Side-chain changes in a minibinder designed against an ArsR family regulator

The target is an ArsR family transcriptional regulator from Anaerolineales, and the sequence used here may represent one domain of the protein. The binder is an 84-residue minibinder. All structures and binding effects described here are predicted by computation, and none has been measured.

Target sequence: MTQIQNEYTTSAVVFQLLAHPYRLQILDELRRGDACVCHLQAVLGRTQAYVSQQLRILREADVVIDEKDGLNVYYRIVNPHILQLMEVLMGQAKPSRSVPACPCPRCTEEEVCCN

Starting binder sequence: SRLLRYALFKVMLSNAETRAYEKAEAKYKNVSPDKIMEIAQALLKDAKDKAKRSYESEDDEIFDNADKVFEDFIKKIEAKVAAQ

A model of the two together, with the target as the first chain:
Amino acid sequence: MTQIQNEYTTSAVVFQLLAHPYRLQILDELRRGDACVCHLQAVLGRTQAYVSQQLRILREADVVIDEKDGLNVYYRIVNPHILQLMEVLMGQAKPSRSVPACPCPRCTEEEVCCN
Amino acid sequence: SRLLRYALFKVMLSNAETRAYEKAEAKYKNVSPDKIMEIAQALLKDAKDKAKRSYESEDDEIFDNADKVFEDFIKKIEAKVAAQ
């Protein structure tokens, strides 16, 4: 494959990852701040299994990583192209907001395991 | 490159799984969402294993016929959910 073909295929992977409303919503929330599955469940109104599977897709594509912080696992965007595209499409990230239905430490003062 | 073509194919399989799950969740209210996801994830693993073997053996047939592979994969998920 030529260098030009590799650029088109790499770009196509990015656009395929973005071509889903719930995945865009996950990425939009993650660019506001690292989040656990509980937080993303509360934002999306979807089951833990659904959110976890979307995060697995993003992790396997090297868009996000999971990081431990005490007993909690948080996800963070690490792909700079995704961050740039989200800004073009959705504008600047809005400030992080609390999510009342998520019990994790970053959403409440209580320590809760989101694993 | 063959690696990037394979990477794109895997993302498209994952997109097909997401779409098939959402369709099945909406249609088969008598099957729990967790069971639907279990079925979808198991069939995704099987499809990814086949793609990995094809990539490793340098057999590009499934990549050349990707649209049919995705269509058959989506149908398989729905059929297995419907049989619950």
């Amino acid at each position: 494959m030529t260098q030009i073909q590799n650029e088109y295929t790499t770009s196509a992977v990015v656009f395929q990852l973005l071509a889903h409303p719930y995945r865009l919503q996950i990425l939009d929330e993650l660019r506001r701040g690292d989040a656990c599955v509980c937080h993303l469940q509360a934002v999306l109104g979807r089951t833990q299994a659904y959110v976890s599977q979307q995060l697995r897709i993003l992790r396997e594509a090297d868009v996000v990583i999971d990081e431990k912080d005490g007993l909690n696992v948080y996800y963070r965007i690490v792909n700079p192209h995704i961050l740039q595209l989200m800004e073009v499409l959705m504008g600047q990230a809005k400030p992080s907001r609390s999510v009342p239905a998520c019990p994790c430490p970053r959403c409440t003062e209580e320590e809760v395991c989101c694993n | 490159s063959r690696l990037l073509r394979y990477a794109l194919f895997k993302v498209m399989l994952s997109n097909a799984e997401t779409r098939a799950y959402e369709k099945a969740e909406a249609k088969y209210k008598n099957v729990s969402p967790d069971k639907i996801m279990e079925i979808a994830q198991a069939l995704l693993k099987d499809a990814k294993d086949k793609a990995k073997r094809s990539y490793e053996s340098e057999d590009d047939e499934i990549f050349d016929n990707a649209d049919k592979v995705f269509e058959d994969f989506i149908k398989k998920i729905e059929a297995k959910v419907a049989a619950q």

The site is mostly helical. One part runs from target N6 to R23 and includes the nonpolar A12, V13 and L17, the polar Q16 and the loop residue H20. The other comprises R46, also in a loop, and a helical stretch containing A49, Y50, Q53, Q54, I57 and E60. The starting binder lays helix 1 across both parts, while helix 2 meets the second. Each mutant carries a single change to the running best, initially the starting design, and is compared with it.

E22R, in binder helix 1, is a much poorer predicted binder. The original glutamate hydrogen bonds to target H20 and Y50 and rests against both rings. With arginine, the complex cannot be modelled with confidence, so the new contacts are unknown. A carboxylate accepts hydrogen bonds, whereas arginine is a longer, positively charged donor, and it probably cannot serve the same pair of partners. E22 is retained.

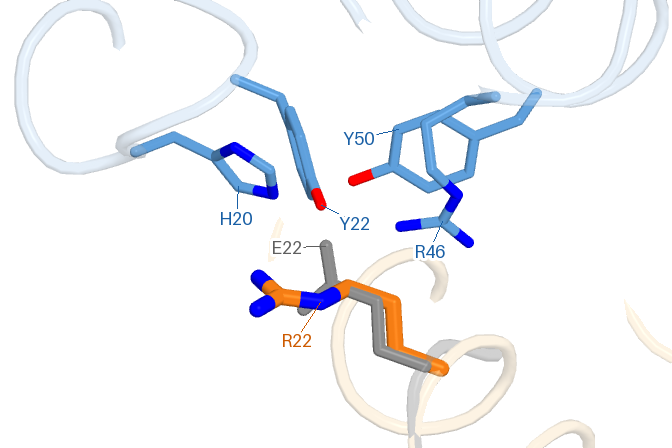
Binder change E22R near target H20, Y22, R46 and Y50, with the old side chain in gray, the new one in orange and target residues in blue, as in all the close-ups. The close-ups each come from a single predicted structure, whose polar contacts are dashed; some don't hold up in repeat predictions, and the text doesn't count them.

E25R, about a turn further along helix 1, also underperforms by a wide margin in silico. Binder E25 forms a salt bridge with target R46, and the mutant yields no reliable binding geometry. The likely cause is that charge reversal replaces an attraction with a repulsion between two arginines. The glutamate stays.

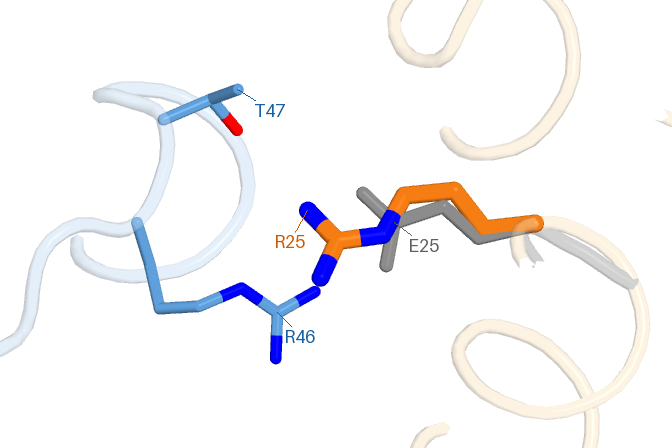
Binder change E25R beside target R46 and T47, with the mutant laid onto the earlier design's pose.

R2Y leaves predicted binding essentially unchanged. Binder position 2 lies at the start of helix 1, and neither arginine nor tyrosine makes a persistent contact with the target. Trading a charge for an aromatic ring therefore has little to act on, and the change is not adopted.

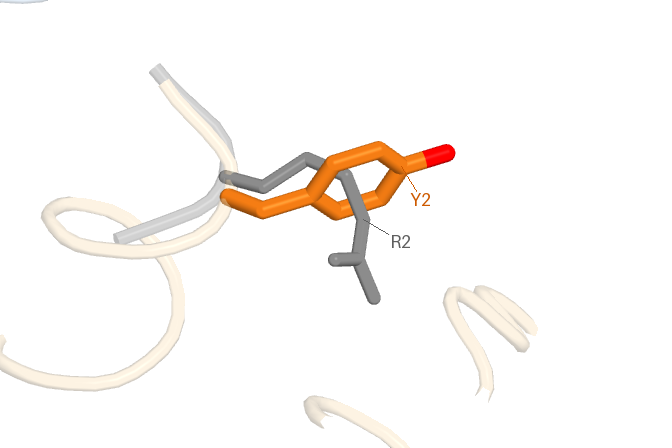
Binder change R2Y, with no target residue close enough to be drawn.

L4A is expected to enhance affinity substantially. In the first turn of binder helix 1, leucine lies against target N6 and T9, while alanine touches only T9. Losing a contact does not in itself explain a gain. One possibility is that leucine is too bulky for this polar surface and that a methyl group lets the helices settle together more comfortably; alanine also favors helix formation. The L4A design becomes the running best.

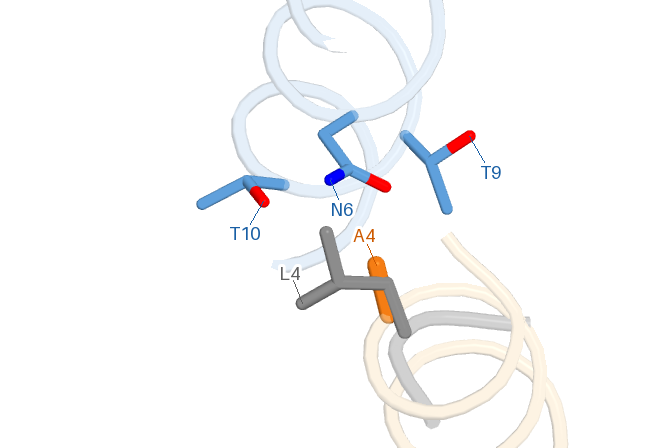
Binder change L4A near target N6, T9 and T10.

E17F outperforms the L4A design in silico. Binder E17, midway along helix 1, both hydrogen bonds to target Q53 and presses against it. Phenylalanine gives up the hydrogen bond but keeps the close contact, and binder Q41 stops packing against Q53 while still hydrogen bonding to it. A broad ring can cover a glutamine side chain without the cost of stripping water from a charged group, which may outweigh these losses. The running best is now L4A/E17F.

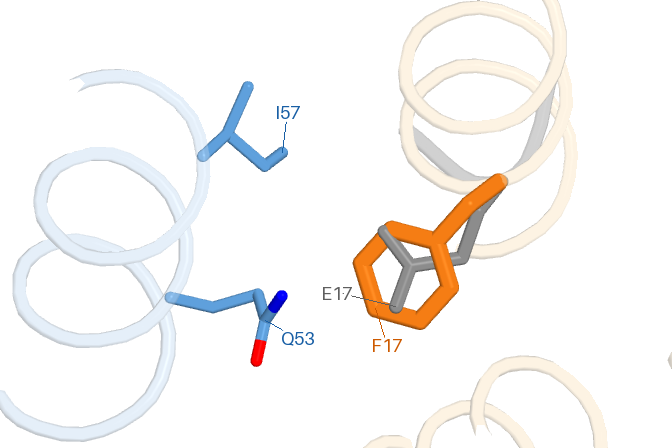
Binder change E17F beside target Q53 and I57.

S14D has no appreciable effect on predicted affinity. Serine and aspartate at this helix 1 position both sit against target I57. The added carboxylate finds no polar partner, yet it appears to be tolerated next to the nonpolar side chain. S14 is kept.

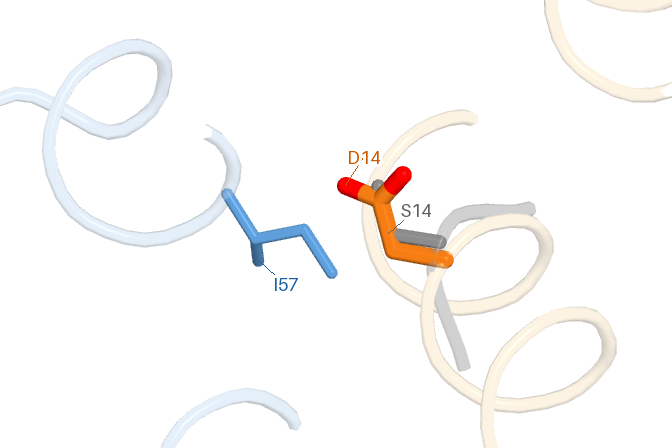
Binder change S14D next to target I57.

A4F is a poorer predicted binder than the running best. Phenylalanine contacts target T9, just as alanine does, and gains no further partner for its extra bulk. Both leucine and phenylalanine thus fare worse than alanine at binder position 4, which suggests that the space beside T9 suits a small side chain. A4 remains in place.

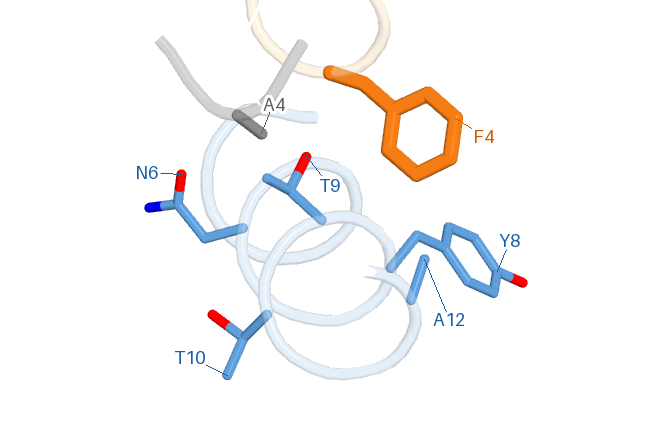
Binder change A4F near target N6, Y8, T9, T10 and A12.

V11Y is expected to reduce affinity sharply. Binder V11, in helix 1, nestles against target Q16 and L17. Tyrosine keeps L17 and reaches V13 and A61, but it loses Q16, and the hydrogen bond from binder S1 to target N6 disappears as well. That distant loss suggests that the ring is too large for the space and shifts the end of the helix. The change is discarded.

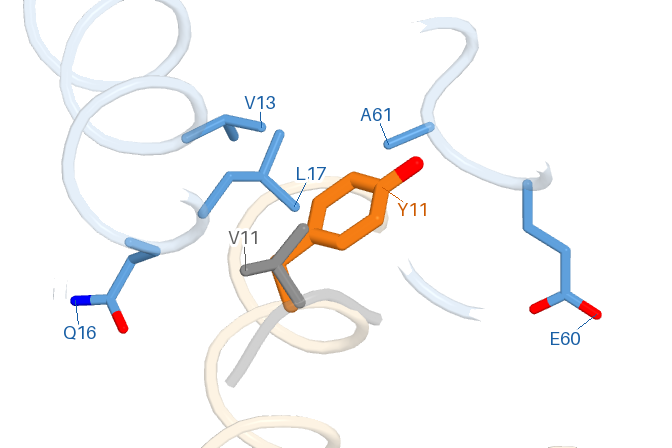
Binder change V11Y among target V13, Q16, L17, E60 and A61.

T18H markedly underperforms the running best in silico. Threonine at this helix 1 position leans on target H20 and hydrogen bonds to Q54. Histidine preserves both interactions and adds packing against Y50, Q54 and I57, while binder M37 loses touch with target Q53. The wider set of neighbours may reflect crowding, with the imidazole wedged into a space that fits threonine and disturbing the packing nearby. T18 is retained.

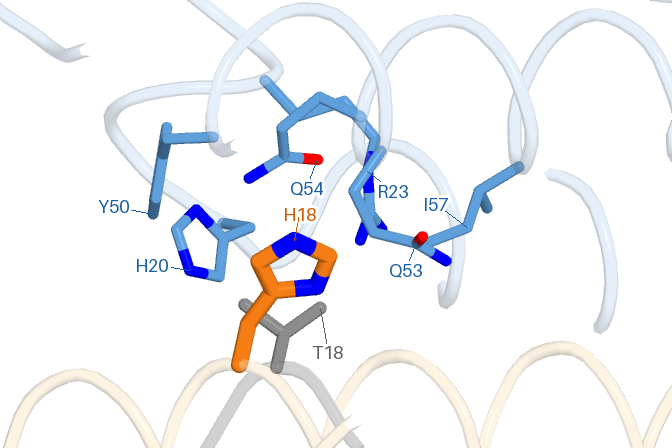
Binder change T18H among target H20, R23, Y50, Q53, Q54 and I57.

With A7R, predicted binding stays about level. Alanine in binder helix 1 only grazes target V13, whereas arginine extends to form a salt bridge with D62. The new ion pair brings no evident benefit, perhaps because solvation and the cost of ordering a flexible side chain offset the attraction. The running best keeps A7.

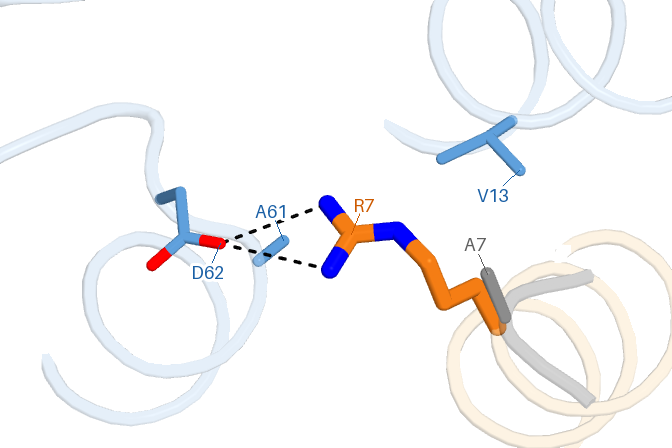
Binder change A7R near target V13, A61 and D62.

M12R performs comparably to the running best in silico. Methionine and arginine both lie along target Q16 from binder helix 1. The aliphatic portion of arginine can plausibly stand in for methionine while its charged tip stays in solvent. The change is not carried forward.

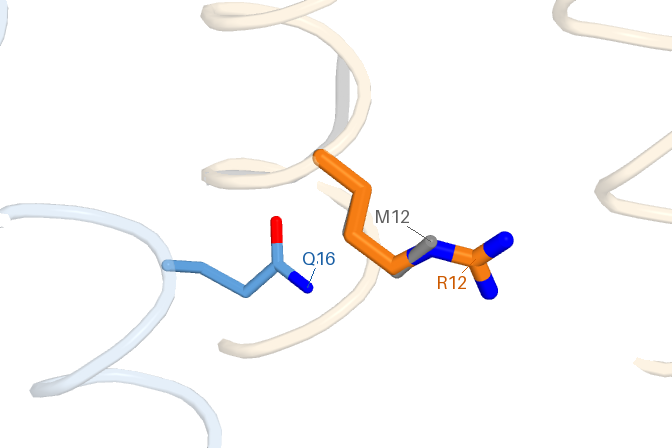
Binder change M12R alongside target Q16.

K48M, in binder helix 2, is neither a better nor a poorer predicted binder. Lysine forms a salt bridge with target E60, and methionine has no lasting contact with the target. This ion pair therefore seems to contribute little, so a modelled salt bridge is not enough to mark a position as important. K48 stays, since the replacement offers no advantage.

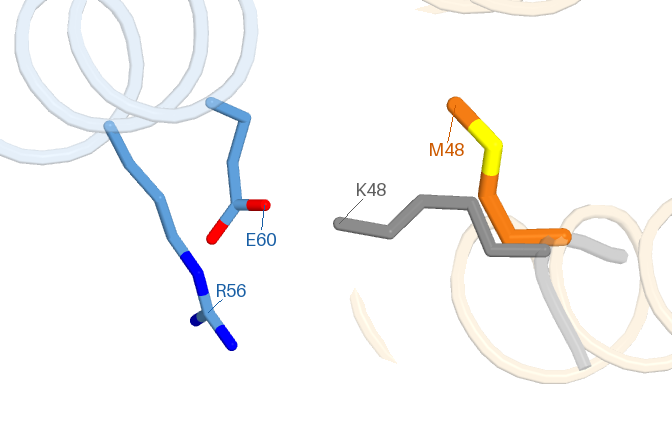
Binder change K48M near target R56 and E60.

Q41S is expected to leave affinity much as it is. Glutamine in binder helix 2 hydrogen bonds to target Q53, which the shorter serine only just reaches. The bond appears dispensable, possibly because binder F17 and M37 already engage the same residue. Q41 is kept.

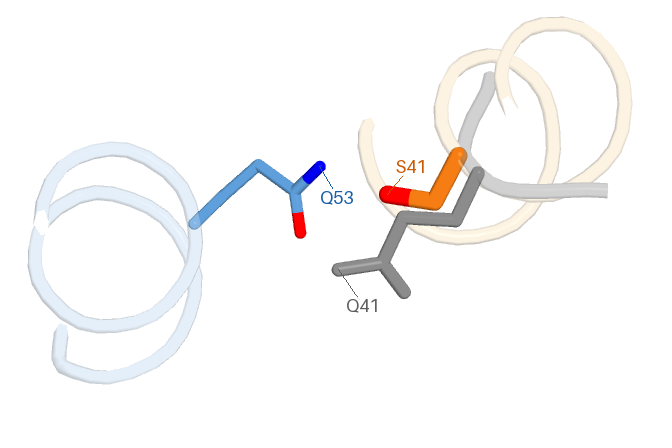
Binder change Q41S beside target Q53.

V11R is a far poorer predicted binder. Arginine maintains the contacts that valine makes with target Q16 and L17 and extends to V13 and A61, placing a charge among mostly nonpolar residues without forming a salt bridge. Tyrosine and arginine differ greatly in chemistry, but both are much larger than valine and carry polar ends. The simplest inference is that binder position 11 needs a compact, nonpolar side chain, and valine remains.

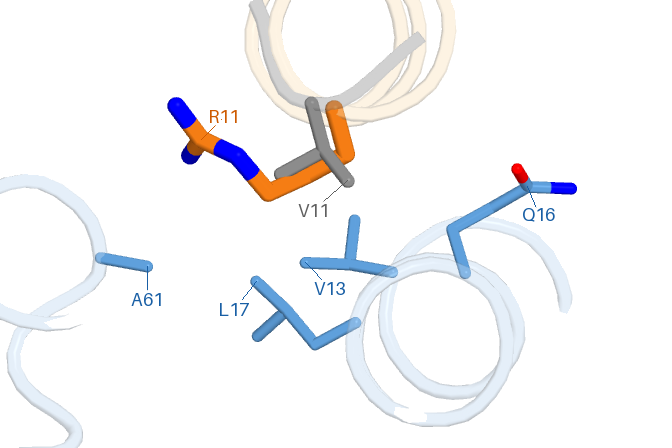
Binder change V11R among target V13, Q16, L17 and A61.

M37W is expected to cause a large drop in affinity. Methionine in binder helix 2 fits against target A49, Y50 and Q53. Tryptophan meets the same residues, and binder T18 gains a contact with Y50, so the contacts alone do not account for the result. A rigid indole may be unable to follow a surface to which the slender, flexible methionine adapts. M37 is retained.

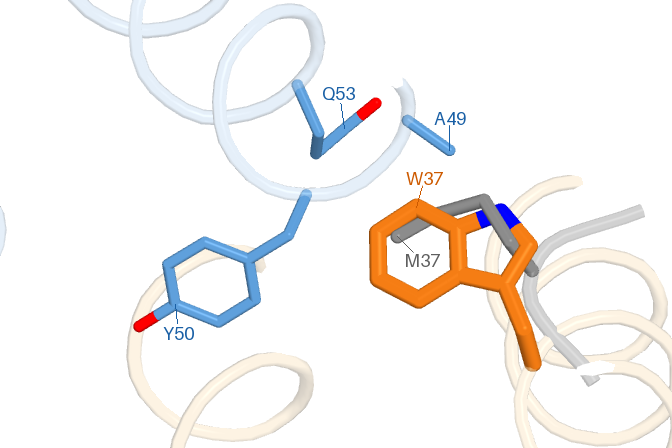
Binder change M37W against target A49, Y50 and Q53.

F17T underperforms in silico. Phenylalanine covers target Q53, whereas the short threonine makes no consistent contact with the target. Taken with the earlier comparison to glutamate, this suggests that binder position 17 benefits from a side chain that is both large enough to reach Q53 and nonpolar. F17 stays.

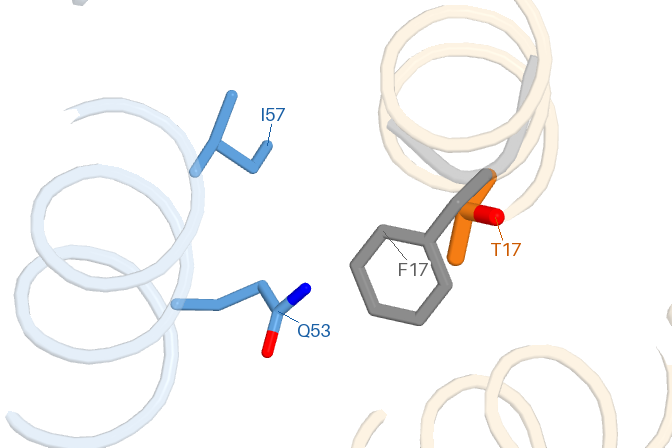
Binder change F17T beside target Q53 and I57.

L44F makes little difference to predicted affinity. Leucine in binder helix 2 brushes target Q53, and phenylalanine brushes both Q53 and I57. These contacts are probably too glancing for the larger side chain to matter, and the change is not adopted.

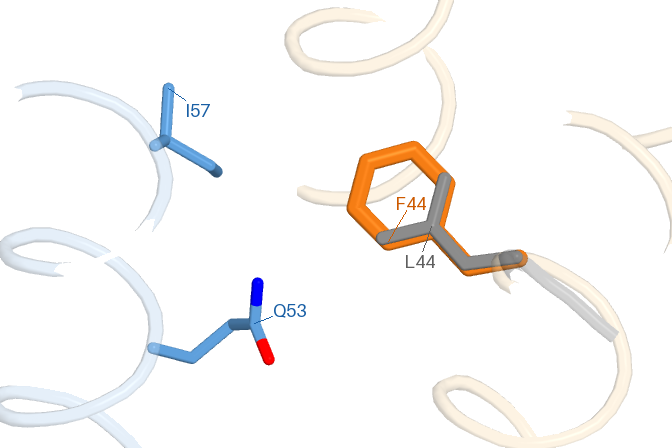
Binder change L44F near target Q53 and I57.

The best design overall is L4A/E17F, a much better predicted binder than the starting design, with a confidently modelled interface.

Final binder sequence: SRLARYALFKVMLSNAFTRAYEKAEAKYKNVSPDKIMEIAQALLKDAKDKAKRSYESEDDEIFDNADKVFEDFIKKIEAKVAAQ

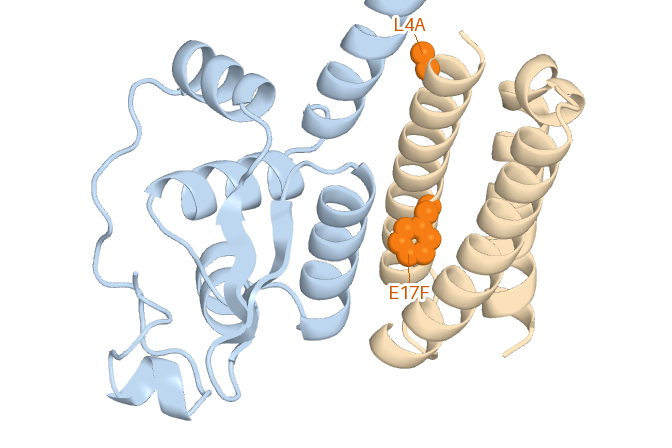
The whole final complex, with the target in pale blue, the binder in pale orange and the side chains that differ from the start as orange spheres.

For this target, the predictions favor a binder helix with side chains closely matched in size to the surface beneath them. On the binder, this means a small residue at position 4 against target T9, a compact hydrophobe at 11 against Q16 and L17, a broad nonpolar ring at 17 over Q53, and a small polar residue at 18 by H20 and Q54. They also favor glutamate at binder position 22, for target H20 and Y50, and at 25, for R46, with a flexible hydrophobe at 37 in helix 2 against A49, Y50 and Q53. Binder L8, N15 and Y21 also line the modelled interface, meeting target T9, A12 and V13, then Q16 and R23, then Y50, respectively, but their importance is untested.

Binder positions 2, 7, 12, 14, 41, 44 and 48 each tolerate the one substitution tried, and neither adding a salt bridge to target D62 nor removing the one to E60 appreciably shifts predicted binding. The predictions argue against charge reversal at binder positions 22 and 25, a short polar residue at 17, and extra bulk at 4, 11, 18 and 37, even where the larger side chain touches more of the target.